Client: Which surface of the target does the binder cover?

Consultant: A patch of loops and adjoining helices on the lichenan-specific phosphotransferase enzyme IIB component from Bacillota. The binder is a nanobody. Every structure and binding outcome here is a computed prediction, with nothing measured.

Client: The target sequence is: MKILLVCSGGMSTSIVVKAVEKKAAELKEDIYVEAVSTTQFEDRVKDFDVVLIAPQVKHRKQYFDEIASKYEVPTGLIEPQAYGPFGGEKIIQQAKKLLKGV

The starting nanobody, numbered sequentially rather than by an antibody scheme, is: QVQLQESGGGLVQAGGSLRLSCAVSGITDSNYDVYWYRQAPGKQRELVAIIFDQGVTAYADSAKGRFTISRDNTKNTVYLQMDNLKPEDTAVYYCNAFYGDDQYWGQGTQVTVSS

Backbone model:
């Protein structure tokens, strides 16, 4: 499963990516996660299975939804409780639900 | 060399207000995110609020409408204004900063809300 995380480049983004990678390894799941900026998003989204939107760019959600829909890639907004060092499992479960529930 | 120091905790009556401060030292720019967490006795540490380096904020449901996070980059300080305090807000409050590839924690400040 390939997860694209779209953000504004805040420093907590690398910690969130590491939290997802750590939890994926603990669960022994084949998960690839990459973070991109708003400006890189349109060029990258086609290569991913699911988009997760960081809280820091929540005001741009409609834009991300419109772009991702062109490639039939589901999107979801990460809740603040999951956007930190302890949220890796919640993020993985959200991504799975988006892929399965579509 | 990055250090975080919380202050502003104390004893307050229910319905009262406190402002917590997180002074950040050892960072020469404003490119860090700050989280406020709290931990009550016997409970897990929980998120309260986030302020990102560009000023965007996010709140846990328990904090919405009562707490306000803000930053003053000229003082390298992040604030948590806590209004309409309740006994269930009693906890040690921690700031947590993300800078580069690392995270940093303060030692915490006690907030006690009496009924």
């Amino acid at each position: 499963m390939k997860i694209l995380l779209v953000c504004s480049g805040g420093m907590s983004t690398s910690i969130v990516v590491k939290a997802v990678e750590k939890k994926a390894a603990e669960l022994k799941e084949d998960i690839y996660v990459e973070a991109v900026s708003t400006t890189q998003f349109e060029d990258r989204v086609k290569d991913f299975d699911v988009v997760l939107i960081a809280p820091q760019v929540k005001h741009r959600k409609q834009y991300f939804d419109e772009i991702a829909s062109k490639y039939e890639v589901p999107t979801g907004l990460i809740e603040p409780q999951a956007y930190g060092p302890f949220g890796g499992e919640k993020i993985i479960q959200q991504a799975k639900k988006l892929l399965k529930g579509v | 060399q990055v250090q975080l120091q919380e202050s502003g905790g104390g004893l307050v009556q229910a319905g009262g207000s406190l402002r917590l401060s997180c002074a950040v030292s050892g960072i020469t720019d404003s490119n860090y995110d700050v989280y406020w967490y709290r931990q009550a006795p016997g409970k897990q540490r929980e998120l309260v609020a986030i302020i990102f380096d560009q000023g965007v904020t996010a709140y846990a449901d328990s904090a919405k409408g009562r707490f306000t996070i803000s930053r003053d980059n000229t003082k390298n300080t992040v604030y948590l204004q806590m209004d309409n305090l309740k006994p269930e807000d009693t906890a040690v409050y921690y700031c947590n900063a993300f800078y580069g590839d690392d995270q940093y924690w303060g030692q915490g400040t006690q907030v006690t809300v009496s009924s």

Is this binder improved by Q54D and F98I?

Consultant: It appears so in the prediction. In CDR2, Q54 only grazes target S8, whereas D54 packs against target Q56 and hydrogen-bonds to it. In CDR3, I98 keeps the phenylalanine's contacts with target M11, S12 and I15 but gives up P85. Binder Y35 also loses contact with target Y83. The new hydrogen bond may help, though the two changes cannot be separated. This becomes the incumbent, the best design so far, on which further changes are made.

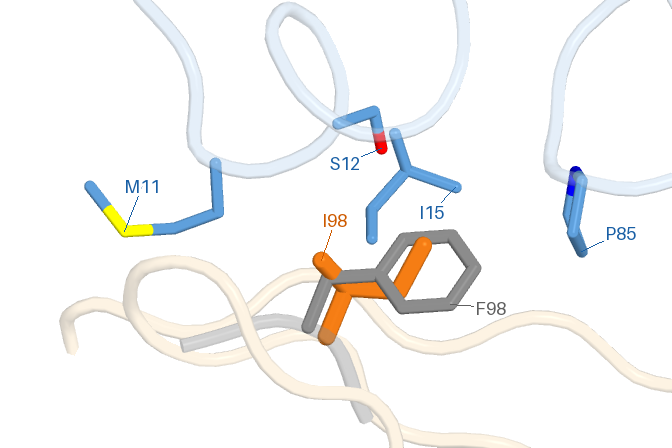
F98I beside target M11, S12, I15 and P85, with the old side chain gray, the new one orange and target residues blue. In every panel, a dashed line is a polar contact in that particular model; the discussion ignores those that don't recur across predictions.

Client: Characterise the binding outcome of D33N with Q103M.

Consultant: Predicted binding is severely impaired, and no reliable pose emerges. In the incumbent, CDR1's D33 hydrogen-bonds to target S12 and the backbone of M11 and S12, while CDR3's Q103 rests on target P85. A carboxylate suits backbone NH groups, so neutralising it may be costly, although M103 could contribute.

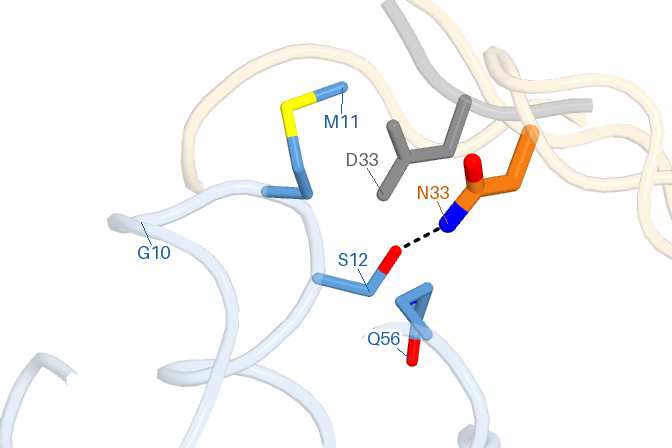
D33N with target G10, M11, S12 and Q56.

Client: Are T57A and D101N tolerated without loss of affinity?

Consultant: No, predicted affinity falls sharply, and the complex becomes uncertain. T57 in CDR2 only skims target K58, while D101 in CDR3 hydrogen-bonds to target S14. Asparagine can still hydrogen-bond, so the missing charge may matter, as might the loss of threonine's support for its strand.

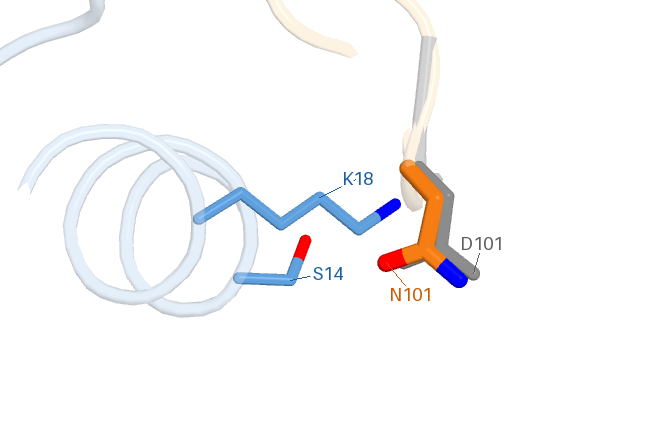
D101N, overlaid on the incumbent's pose, with target S14 and K18.

Client: Is D33E with Q103E bad news for binding?

Consultant: Yes, modelled binding suffers. Yet E33 keeps the hydrogen bonds to target M11 and S12, and E103 still lies against target P85. The contacts do not explain the decline. Glutamate's extra length might fit less comfortably, or the added charge at 103 might be unwelcome.

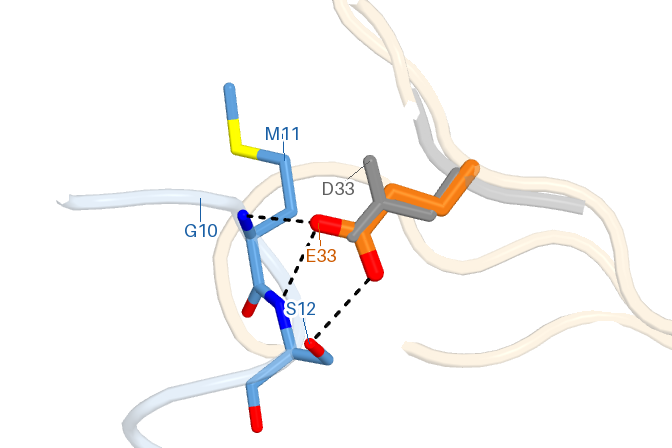
D33E with target G10, M11 and S12.

Client: True or false: F52H with D54Y makes a weaker binder.

Consultant: True, it is predicted to be much weaker, with no dependable placement. The incumbent's F52 packs on target Q56 and Y83, and D54 hydrogen-bonds to that same Q56. A smaller, more polar ring at 52 and a bulky one at 54 probably disrupt this shared CDR2 contact.

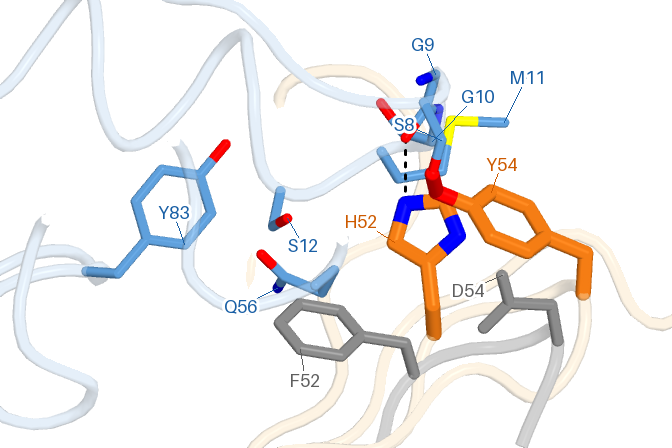
F52H and D54Y with target S8 through S12, Q56 and Y83.

Client: Do A58S and G100R improve the binder?

Consultant: It appears so, as computed binding rises. In CDR2, S58 packs on target P80 just as alanine does. In CDR3, G100 brushes target M11 and S14, and R100 only M11. Binder Y35 regains its packing on target Y83, which may help, but the changed residues' own contacts offer little explanation. Both changes enter the incumbent.

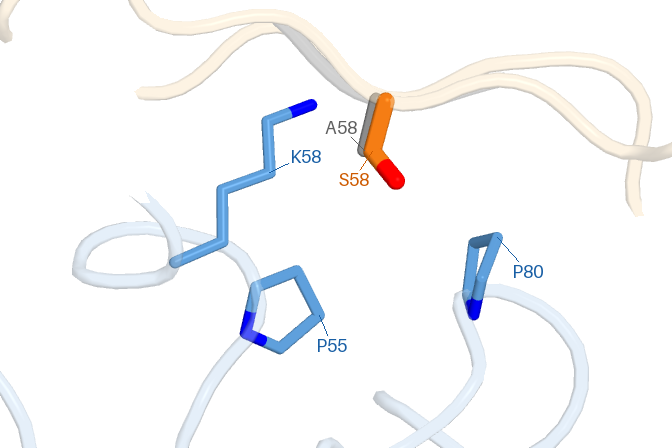
A58S with target P55, K58 and P80.

Client: How would you characterise binding with D53Q and Y59R?

Consultant: Impaired, in the prediction. D53 hydrogen-bonds to target Q56, whereas Q53 merely grazes target M11. Position 59 stays at the fringe of target P80. Their CDR2 neighbours loosen: F52 loses packing on target P55, D54 loses packing on target Q56, and T57 loses a backbone hydrogen bond to target K58. That wider slippage may outweigh a bond Y35 regains to target Y83's backbone.

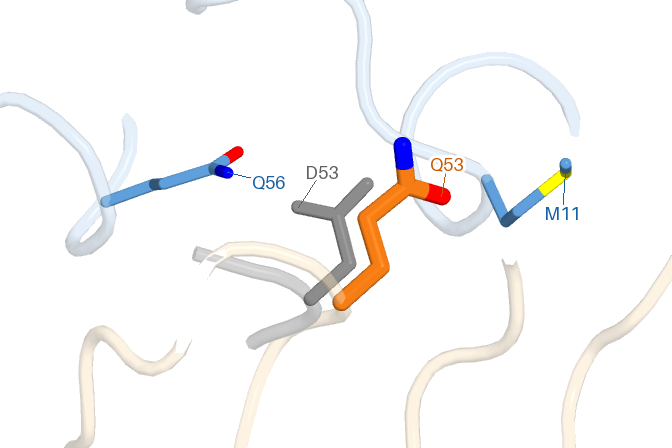
D53Q with target M11 and Q56.

Client: Can Y35L and Y59V be made without losing affinity?

Consultant: No, expected affinity drops steeply, and the docking is unresolved. Y35 in CDR1 hydrogen-bonds to target S12 and packs on target Y83 and G84, linking two stretches of the site. Leucine has neither the hydroxyl nor the reach. Since Y59 is peripheral, Y35L is the likelier cause.

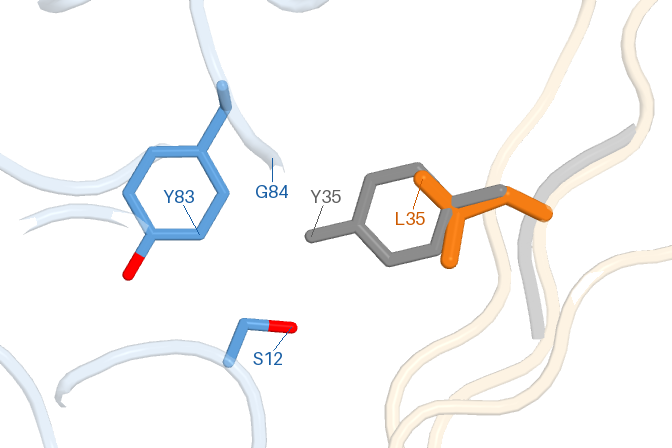
Y35L, overlaid on the incumbent's pose, with target S12, Y83 and G84.

Client: Do Y32L and I98V spell trouble for binding?

Consultant: Yes, predicted binding suffers badly, leaving no trustworthy pose. Y32 in CDR1 hardly meets target M11, while I98 packs on target M11, S12 and I15. Valine may be too short to fill that space, or Y32 may help shape its loop.

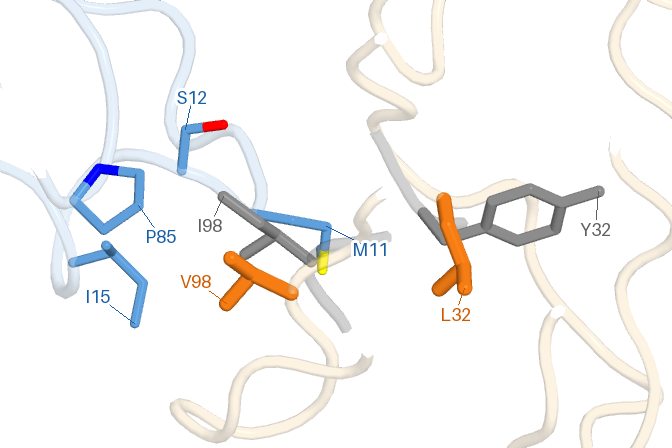
I98V and Y32L, overlaid on the incumbent's pose, with target M11, S12, I15 and P85.

Client: True or false: D53H with Y99R weakens the binder.

Consultant: False, it is predicted to become much stronger. H53 trades aspartate's hydrogen bond to target Q56 for packing on target M11, whose flexible, nonpolar side chain suits a ring. R99, like the tyrosine, only brushes M11. Nearby in CDR3, I98 lets go of M11, but R100 now packs on it and forms a backbone-to-backbone hydrogen bond with it, and D101 gains a salt bridge to target K18. This closer fit plausibly explains the gain, and the candidate becomes the incumbent.

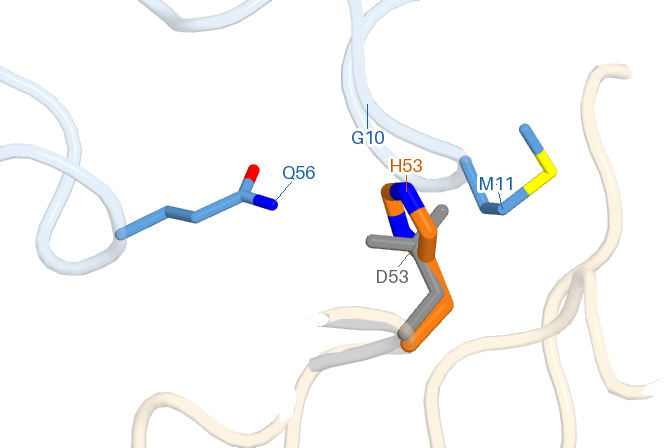
D53H with target G10, M11 and Q56.

Client: Is the incumbent improved by D33G and Y35E?

Consultant: It appears not; modelled binding worsens greatly, and no clear pose remains. D33 and Y35 both hydrogen-bond to target S12. Glycine removes one partner's side chain, while glutamate puts a charge where a ring packs on target Y83 and G84. Either could be enough.

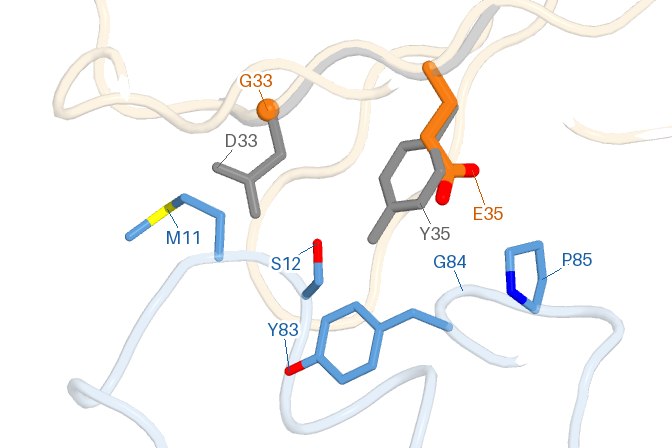
Y35E and D33G, overlaid on the incumbent's pose, with target M11, S12, Y83, G84 and P85.

Client: Characterise binding after Y35D and D54L.

Consultant: Heavily impaired in the prediction, with the placement in doubt. Aspartate at 35 is probably too short to span target S12, Y83 and G84 as tyrosine does. Leucine at 54 cannot keep the side-chain hydrogen bond to target Q56.

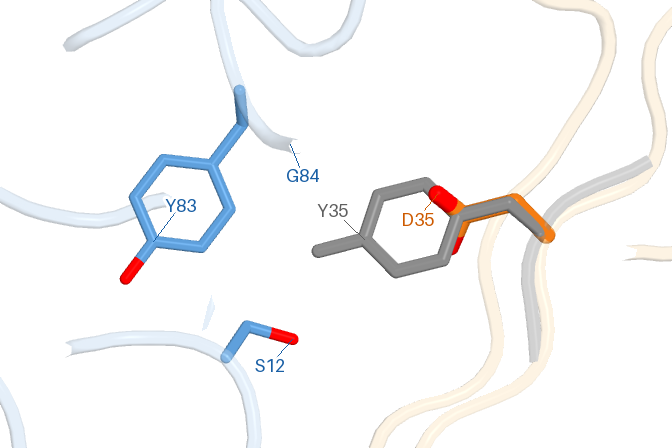
Y35D, overlaid on the incumbent's pose, with target S12, Y83 and G84.

Client: Are Y59F and R99Q tolerated?

Consultant: Yes, with predicted affinity about unchanged. Before and after, position 59 just skims target P80, and position 99 target M11. Neither the hydroxyl nor the charge seems necessary, which hints that the earlier gain does not depend on arginine itself at 99. The incumbent stays.

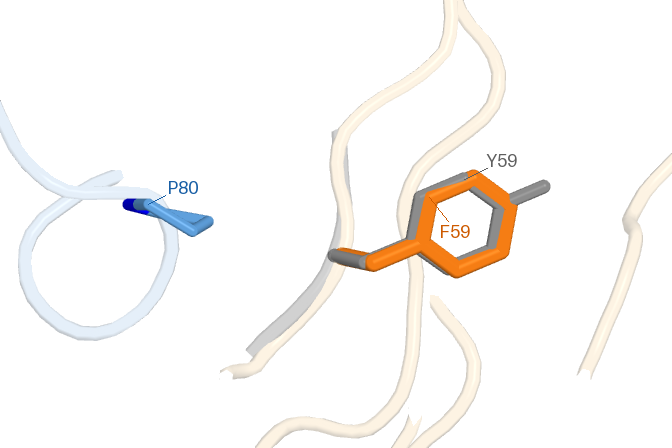
Y59F with target P80.

Client: Is D33S with S58N bad news?

Consultant: Yes, computed binding suffers greatly, and the pose is unreliable. Serine is shorter than D33 and uncharged, so it probably cannot reproduce the bonds to target S12. Binder S58 lightly touches target P55, K58 and P80, where the larger asparagine might also crowd.

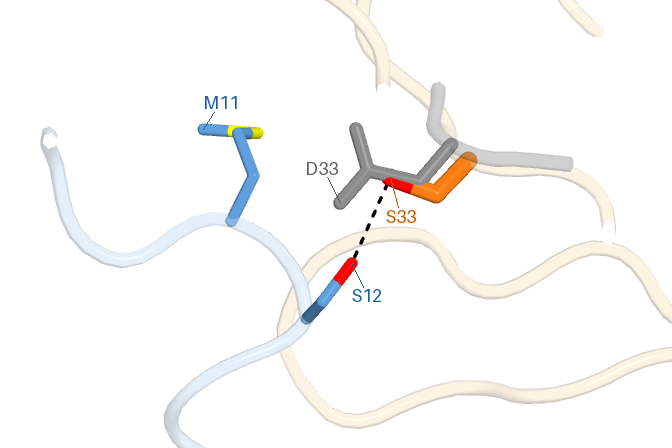
D33S with target M11 and S12.

Client: True or false: T57E with Y59M makes a weaker binder.

Consultant: False; predicted binding barely shifts. E57 keeps threonine's hydrogen bond to target K58, which uses the binder's backbone and so needs no particular side chain. No salt bridge appears. M59 stays as marginal to target P80 as tyrosine is. Neither change is kept.

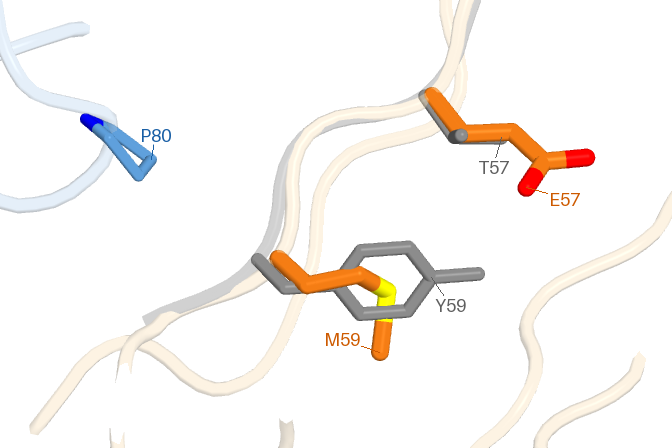
T57E and Y59M with target P80.

Client: Does the binder gain from D33G and I98P?

Consultant: It appears not; predicted binding is far worse, with no convincing complex. Glycine removes the carboxylate that holds target S12. Proline replaces a side chain packed on target S12 and I15 and, lacking a backbone NH, may distort the base of CDR3.

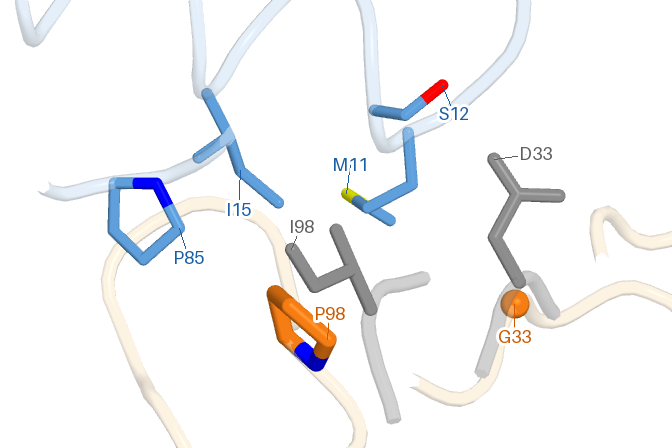
I98P and D33G, overlaid on the incumbent's pose, with target M11, S12, I15 and P85.

Client: What is the binding outcome of D33F with D101K?

Consultant: Greatly impaired in the prediction, without a settled pose. Phenylalanine cannot make D33's side-chain hydrogen bonds to target S12. D101 bonds to target S14 and pairs with target K18, so lysine there would probably turn attraction into repulsion.

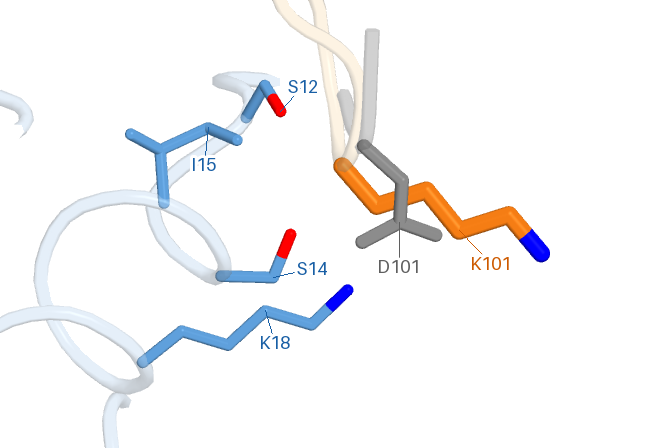
D101K with target S12, S14, I15 and K18.

Client: Which design is best overall?

Consultant: The incumbent carrying D53H, Q54D, A58S, F98I, Y99R and G100R. It is predicted to bind far better than the start, with a confidently modelled interface. Its sequence is: QVQLQESGGGLVQAGGSLRLSCAVSGITDSNYDVYWYRQAPGKQRELVAIIFHDGVTSYADSAKGRFTISRDNTKNTVYLQMDNLKPEDTAVYYCNAIRRDDQYWGQGTQVTVSS

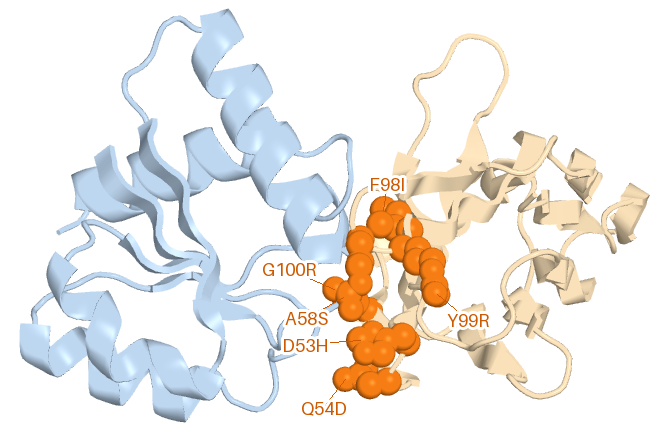
The final complex, with the target pale blue, the binder pale orange and side chains that differ from the start as orange spheres.

Client: What does this target want from a binder?

Consultant: The predictions favor a short acid at binder position 33 and tyrosine at 35, both bonding to target S12, with the ring lying on target Y83 and G84. They favor aspartate at 101, facing target S14 and K18, and isoleucine at 98, against target S12 and I15.

In CDR2, they favor phenylalanine at 52 on target P55, Q56 and Y83, and aspartate at 54 bonding to Q56. Target M11 is well served by the binder's H53 ring and by R100, including its backbone. Binder Y37, R45 and W105 cover target F86, and L47 and I50 cover target P80, though these are untested.

Binder positions 57, 59 and 99 accept some substitutions, making them the likeliest places for variation. The predictions argue against replacing D33, even with a close relative, removing the ring at 35, shrinking 98, or neutralising or reversing the charge at 101. Because every change comes paired with another, each of these preferences remains an inference.